# Mutating a minibinder against a Flammeovirga integrase domain protein

The target is an integrase catalytic domain-containing protein from Flammeovirga.

Target sequence: MNRNFKTDAPAKAWVSDLTYISTDQGWLYLTTILDLFDHSIVEWSMFEDMKVENTVLKSWKMAKRNRKPEKGMIFHSDQGVQYIAENFQKGLTKNHVTQSMSRKGNYWDNVVAENFFKILKSEMVDHKYYYSFTQARNDIFEFIEVWYNRKRIHSVLGYKPQNN

Starting binder: HLSKKELKKAIKKAIKKIRKQRRKIIAQFDKLMEAIIEGKKKNPEEPTAEEKAKVDALNAEMDELLKELKVLHRAESALQRELHNL

In silico complex, binder last:
Amino acid sequence: MNRNFKTDAPAKAWVSDLTYISTDQGWLYLTTILDLFDHSIVEWSMFEDMKVENTVLKSWKMAKRNRKPEKGMIFHSDQGVQYIAENFQKGLTKNHVTQSMSRKGNYWDNVVAENFFKILKSEMVDHKYYYSFTQARNDIFEFIEVWYNRKRIHSVLGYKPQNN
Amino acid sequence: HLSKKELKKAIKKAIKKIRKQRRKIIAQFDKLMEAIIEGKKKNPEEPTAEEKAKVDALNAEMDELLKELKVLHRAESALQRELHNL
């Protein structure tokens, strides 16, 4: 039985996505992890390969170190191959985190998460052409840290999301 | 008739203008997101039919802002390609 999970405190529910960014130097893989309590970005990282140990698992480990997950926390993602990999799933269960891939949460949280990923892809992926990894990294840093997180950081009393 | 240097300067100016407009649209998008988040804070359970209708209207506004952003991204990308090829 699926239940709507509560997001009444930090680190109770995270949503993650893995986005593919094309550059002339090859593919970049952007992972983002969003906390559903305050809709802040807990972790964002870019990797030059798509291996689980070098993408979602690294991002999870960095997010865990910076934002201590509560036991029973829900980690939500789609069914992408990186999120169903055994080493990643063991990392979650080792920390008493419940993985969710079929329902994201209540209506409010789904709408917020959907719109965040829409604007992220609109700004960083759709109709964007990157000549280099550096250009892509700088563009994504500007959007996430200068525009998105700055407003969230200043409005959340003392809360600071960690950067990679 | 513009020199190569003058053309590069004009393209960079046009790119700056487009980026300024994109930032305004992103700020509008953020305001709509905050309105949804405020609704959640007041009623953290499932929304009523009236609350859902209000959120659906906000989503439609956000989708229109995304369409505006797509137009600006296409224009900026075209100018970036022109600048790169000079």

All structures and binding changes here are computed predictions, unconfirmed by measurement.

## 1. What does R74A do in the binder's helix 2?

Result: R74A is predicted to be neutral, so the starting design remains the incumbent, the best so far. Binder Arg74 rests against target His127, whereas alanine makes no lasting contact. That interaction appears dispensable.

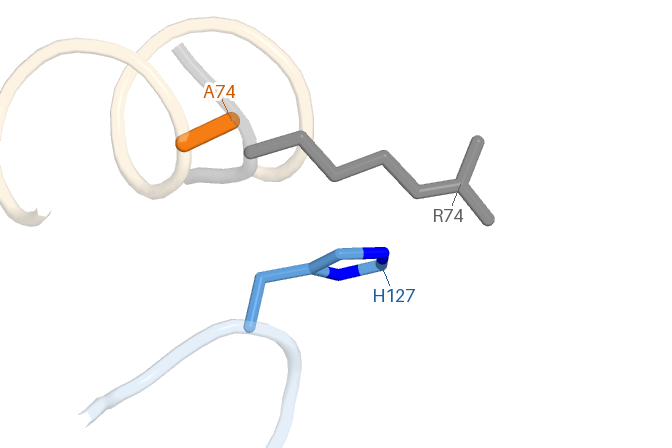
R74A beside target His127, with the old side chain in gray, the new one in orange and target residues in blue. Dashes in these pictures mark polar contacts in a single prediction; the text follows the consensus of the predictions, so the two can differ.

## 2. How does V55A fare in helix 2?

Result: Computed binding is essentially unchanged, and Val55 stays. This binder valine touches target Tyr107, Trp108 and Val111, while alanine reaches only Tyr107. A new contact between binder Glu46 and target Asn106 may offset the loss.

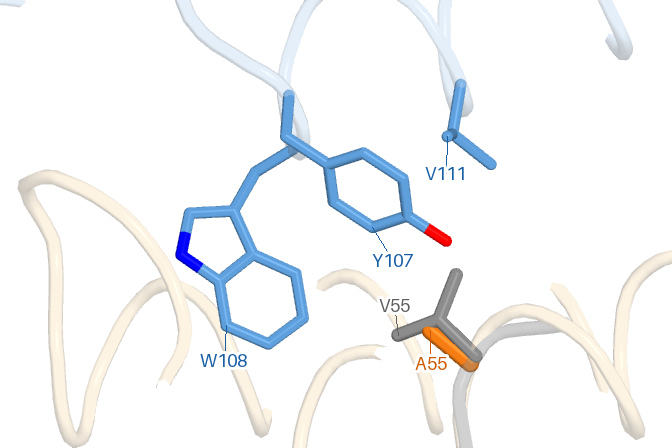
V55A with target Tyr107, Trp108 and Val111.

## 3. What happens with R81M, late in helix 2?

Result: The variant underperforms badly in silico and is dropped. Neither arginine nor methionine makes steady contact with the target here, so the contacts do not explain the outcome.

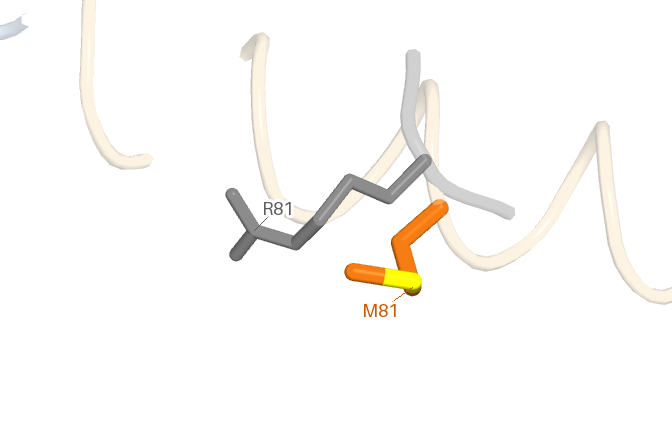
R81M, with the old binder laid onto the new pose and no target residue close enough to draw.

## 4. What is the effect of E34M in helix 1?

Result: E34M is expected to neither help nor hurt, and is not kept. Binder Glu34 forms a salt bridge with target Arg152, which the uncharged methionine only grazes. This charge pair seems to contribute little.

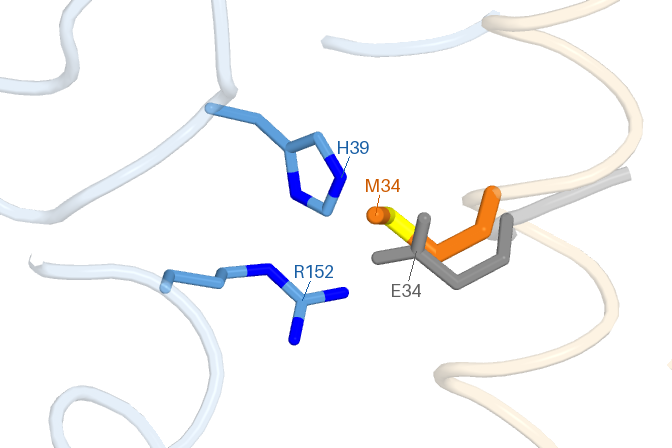
E34M with target His39 and Arg152.

## 5. What does N43F do in the loop between the helices?

Result: The mutation is predicted to be neutral, and the incumbent stands. Binder residue 43 hydrogen-bonds to target Trp108 through its backbone, so the bond survives the swap. Phenylalanine adds packing against Trp108, but elsewhere binder Asp30 loses its salt bridge to target Arg152.

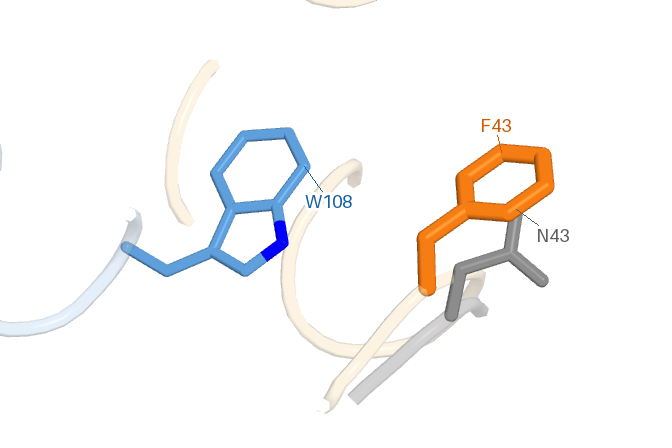
N43F with target Trp108.

## 6. How does I36W fare in helix 1?

Result: I36W is expected to reduce affinity sharply and is discarded. Binder Ile36 fits against target Trp108 and Val111, and with tryptophan there the binder cannot be placed reliably. The large indole ring is probably too bulky for this hydrophobic spot.

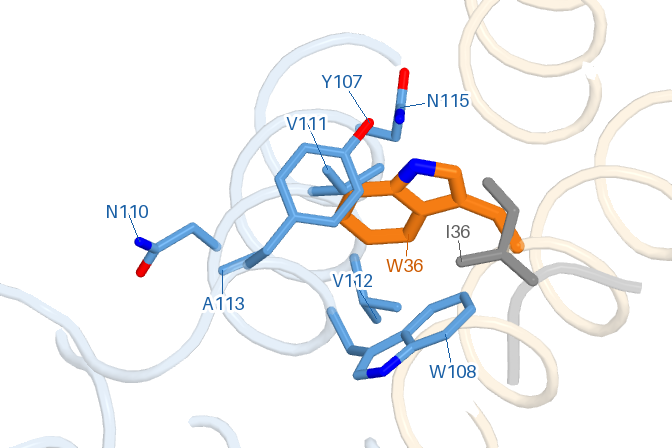
I36W laid onto the earlier design's pose, among target residues including Trp108, Val111 and Val112.

## 7. What comes of D30Y in helix 1?

Result: Computed binding holds level, and Asp30 stays. The binder's aspartate forms salt bridges with target Lys151 and Arg152, while tyrosine instead lies against target Trp147 and Arg150. Binder Glu34 and His84 also lose their contacts. The new packing may roughly balance these losses.

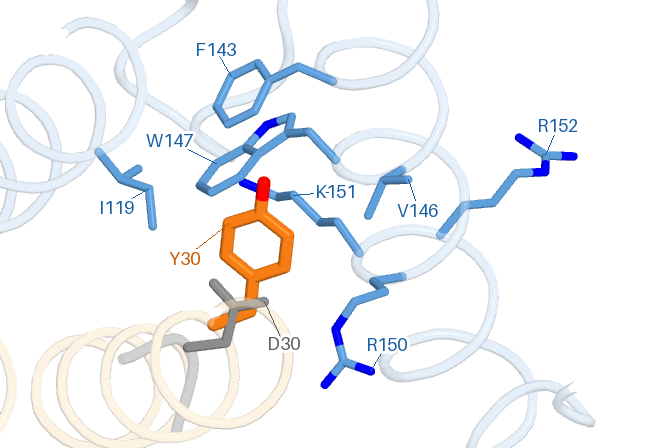
D30Y with target residues including Trp147, Arg150, Lys151 and Arg152.

## 8. What does I36E+R74K do across the two helices?

Result: The pair is predicted to be strongly deleterious and is rejected. No dependable pose shows what replaces the packing of binder Ile36 on target Trp108 and Val111, or of binder Arg74 on target His127. Since position 74 tolerates alanine, the likelier cause is glutamate's charge against a hydrophobic patch, though neither mutation is tested alone.

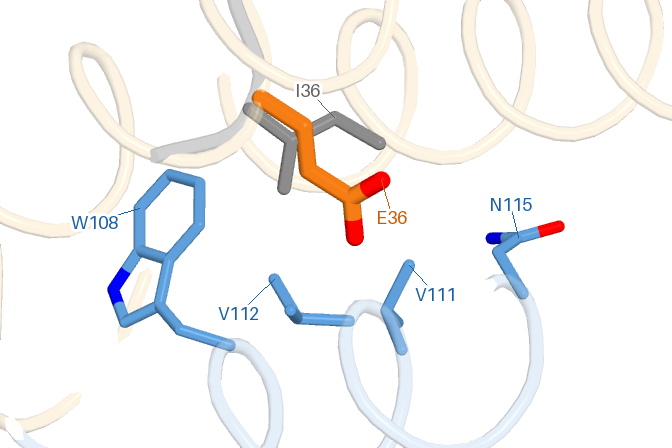
I36E laid onto the earlier design's pose, with target Trp108, Val111, Val112 and Asn115.

## 9. How does the loop respond to E45D?

Result: Predicted affinity is about the same, so Glu45 remains. The binder's shorter acid keeps the salt bridge to target Lys6, while its backbone hydrogen bond moves from target Trp108 to Asn4. Either side-chain length appears to serve.

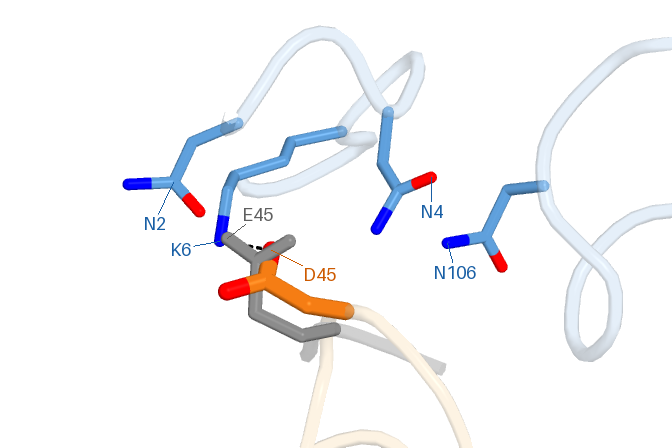
E45D with target Asn2, Asn4, Lys6 and Asn106.

## 10. What happens with K70F in helix 2?

Result: The variant roughly matches the incumbent in silico and is not adopted. Lysine and phenylalanine both lean on target His127, so a ring offers no evident advantage. Binder Glu34 also loses its salt bridge to target Arg152.

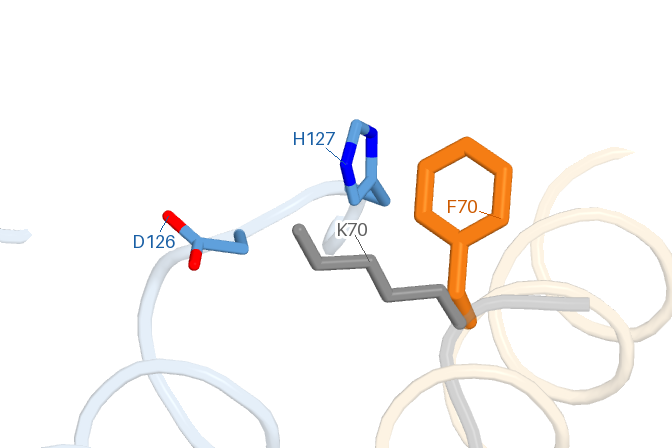
K70F with target Asp126 and His127.

## 11. What is the effect of R23M+M33Q in helix 1?

Result: The pair is predicted to be neutral, and neither mutation is kept. Binder Met23 touches target Trp147, as arginine does. Binder Met33 sits against target Val112, Asn115 and Phe116. Glutamine gives up Phe116 but hydrogen-bonds to Asn115 and the Val112 backbone, which may compensate for bringing a polar group into the interface.

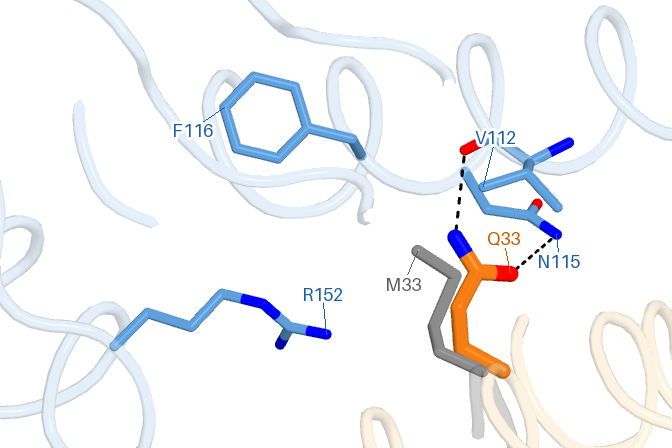
M33Q with target Val112, Asn115, Phe116 and Arg152.

## 12. How does F29R+D30N fare in helix 1?

Result: Computed binding goes down steeply, and the incumbent holds. Beforehand, binder Phe29 covers target Asn115 and Ile119, and binder Asp30 pairs with target Lys151 and Arg152. The variant has no trustworthy pose. Because D30Y removes the same charge without a predicted penalty, suspicion falls on placing arginine beside hydrophobic Ile119, but the two effects are not separated.

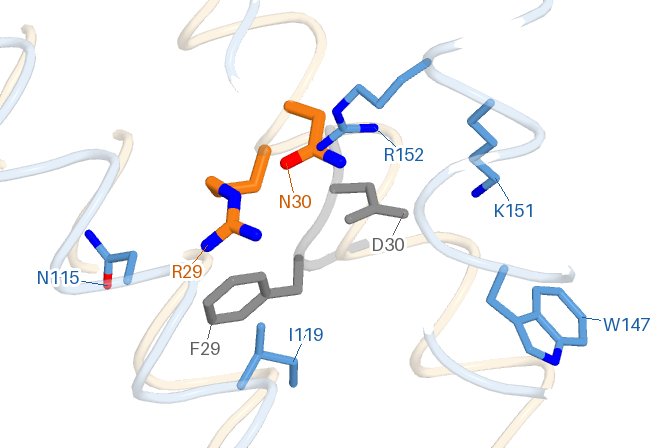
F29R+D30N laid onto the earlier design's pose, with target Asn115, Ile119, Trp147, Lys151 and Arg152.

## 13. What does M33L+P47H do in helix 1 and the loop?

Result: The combination is expected to hurt greatly and is set aside. In the incumbent, binder Met33 meets target Val112, Asn115 and Phe116, and binder Pro47 nestles against target Tyr107 and Trp108. The variant's placement is uncertain. Branched leucine may fit poorly, or losing proline may loosen the loop, and either could be responsible.

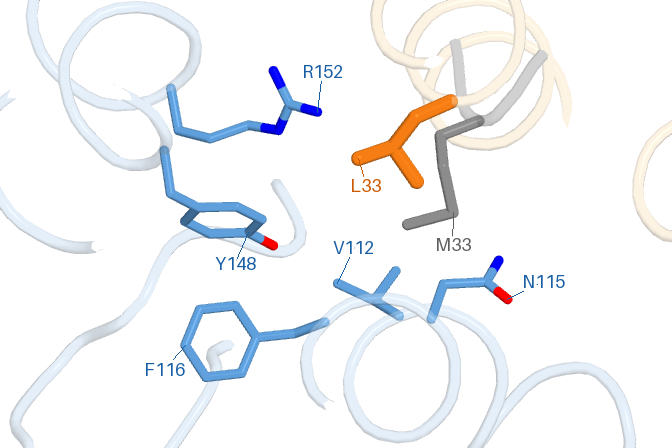
M33L with target residues including Val112, Asn115 and Phe116.

## 14. What comes of F29Y+R74I, one in each helix?

Result: The pair is expected to enhance affinity and becomes the incumbent. Binder Tyr29 retains phenylalanine's packing on target Asn115 and Ile119 and adds a hydrogen bond to the Asn115 backbone. Binder Ile74 touches target His127, as arginine does. Tyrosine's hydroxyl is a plausible source of the gain, although the mutations arrive together and neither can take sole credit.

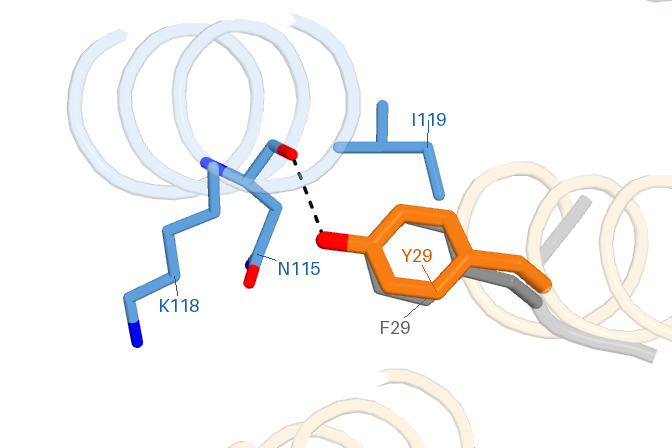
F29Y with target Asn115, Lys118 and Ile119.

## 15. What happens with D30G in helix 1?

Result: Computed binding goes up, and D30G joins F29Y+R74I in the incumbent. The salt bridge from binder Asp30 to target Lys151 disappears, and glycine only brushes target His39, Trp147 and Arg150.

Nearby, binder Arg23 gains packing on target Glu142 and Val146, and binder Ile26 trades target Trp147 for Val146. Removing the side chain may let helix 1 settle more favorably. That would fit the neutral outcome of D30Y, which removes the charge but frees no space.

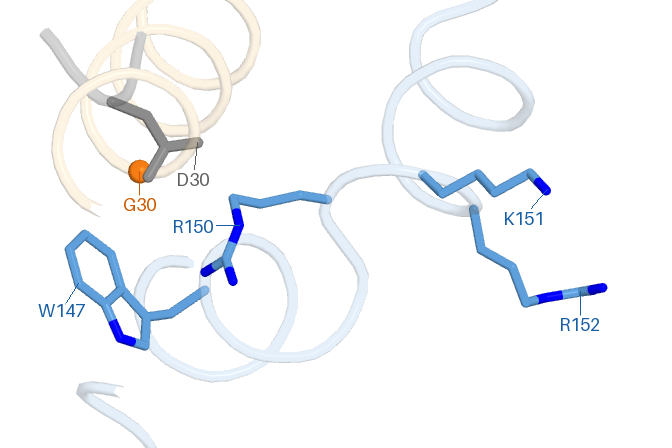
D30G with target Trp147, Arg150, Lys151 and Arg152.

## 16. How does I26V+Y29F fare in helix 1?

Result: The variant underperforms in silico and is not kept. Binder Val26 still meets target Glu123, Phe143 and Val146, but loses isoleucine's contact with Ile119. Binder Phe29 lacks tyrosine's hydrogen bond to target Asn115 and its packing on Trp147. Both mutations trim the interface, and their shares of the decline are unknown.

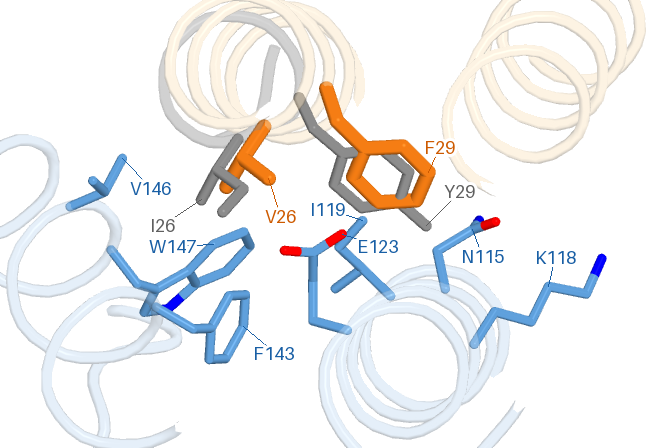
I26V+Y29F with target residues including Asn115, Ile119, Phe143, Val146 and Trp147.

## What this target wants from a binder

The best design carries F29Y+D30G+R74I and far outperforms the start in silico, with a confidently predicted interface.

Final binder: HLSKKELKKAIKKAIKKIRKQRRKIIAQYGKLMEAIIEGKKKNPEEPTAEEKAKVDALNAEMDELLKELKVLHIAESALQRELHNL

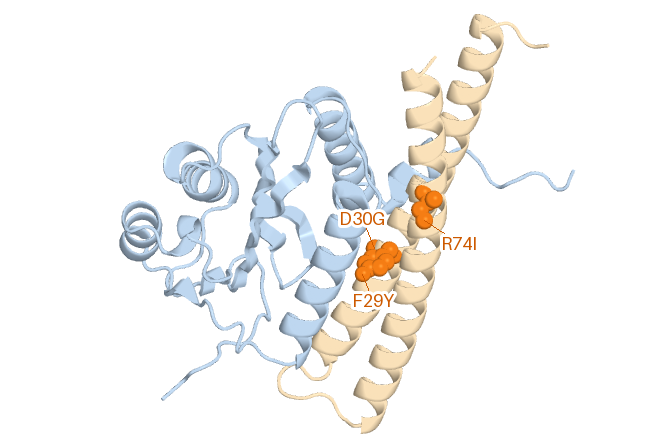
The final complex, with the target in pale blue, the binder in pale orange and side chains that differ from the start as orange spheres.

The predictions favor a largely hydrophobic face on binder helix 1. Ile36 suits target Trp108 and Val111, while Ile26 and Tyr29 gather around target Ile119, with the tyrosine also bonding to the Asn115 backbone. Glycine is the best residue tried at binder position 30. Met33 fits against target Val112 and Phe116, though glutamine is tolerated there alongside R23M.

Binder Pro47 and Val55 cover target Tyr107 and Trp108, with alanine tolerated at 55. Polar links from binder Lys40, Asp63 and His73 to target Asp109, Lys118 and Glu123, respectively, persist in the model but are untested. Binder positions 34, 43, 45, 70 and 74 appear permissive.

The predictions argue against tryptophan at binder position 36 and against methionine in place of Arg81, despite its lack of steady contacts. Less certainly, because the evidence comes from paired mutations, they disfavor charge at 29 or 36, M33L+P47H, and trimming positions 26 and 29 together.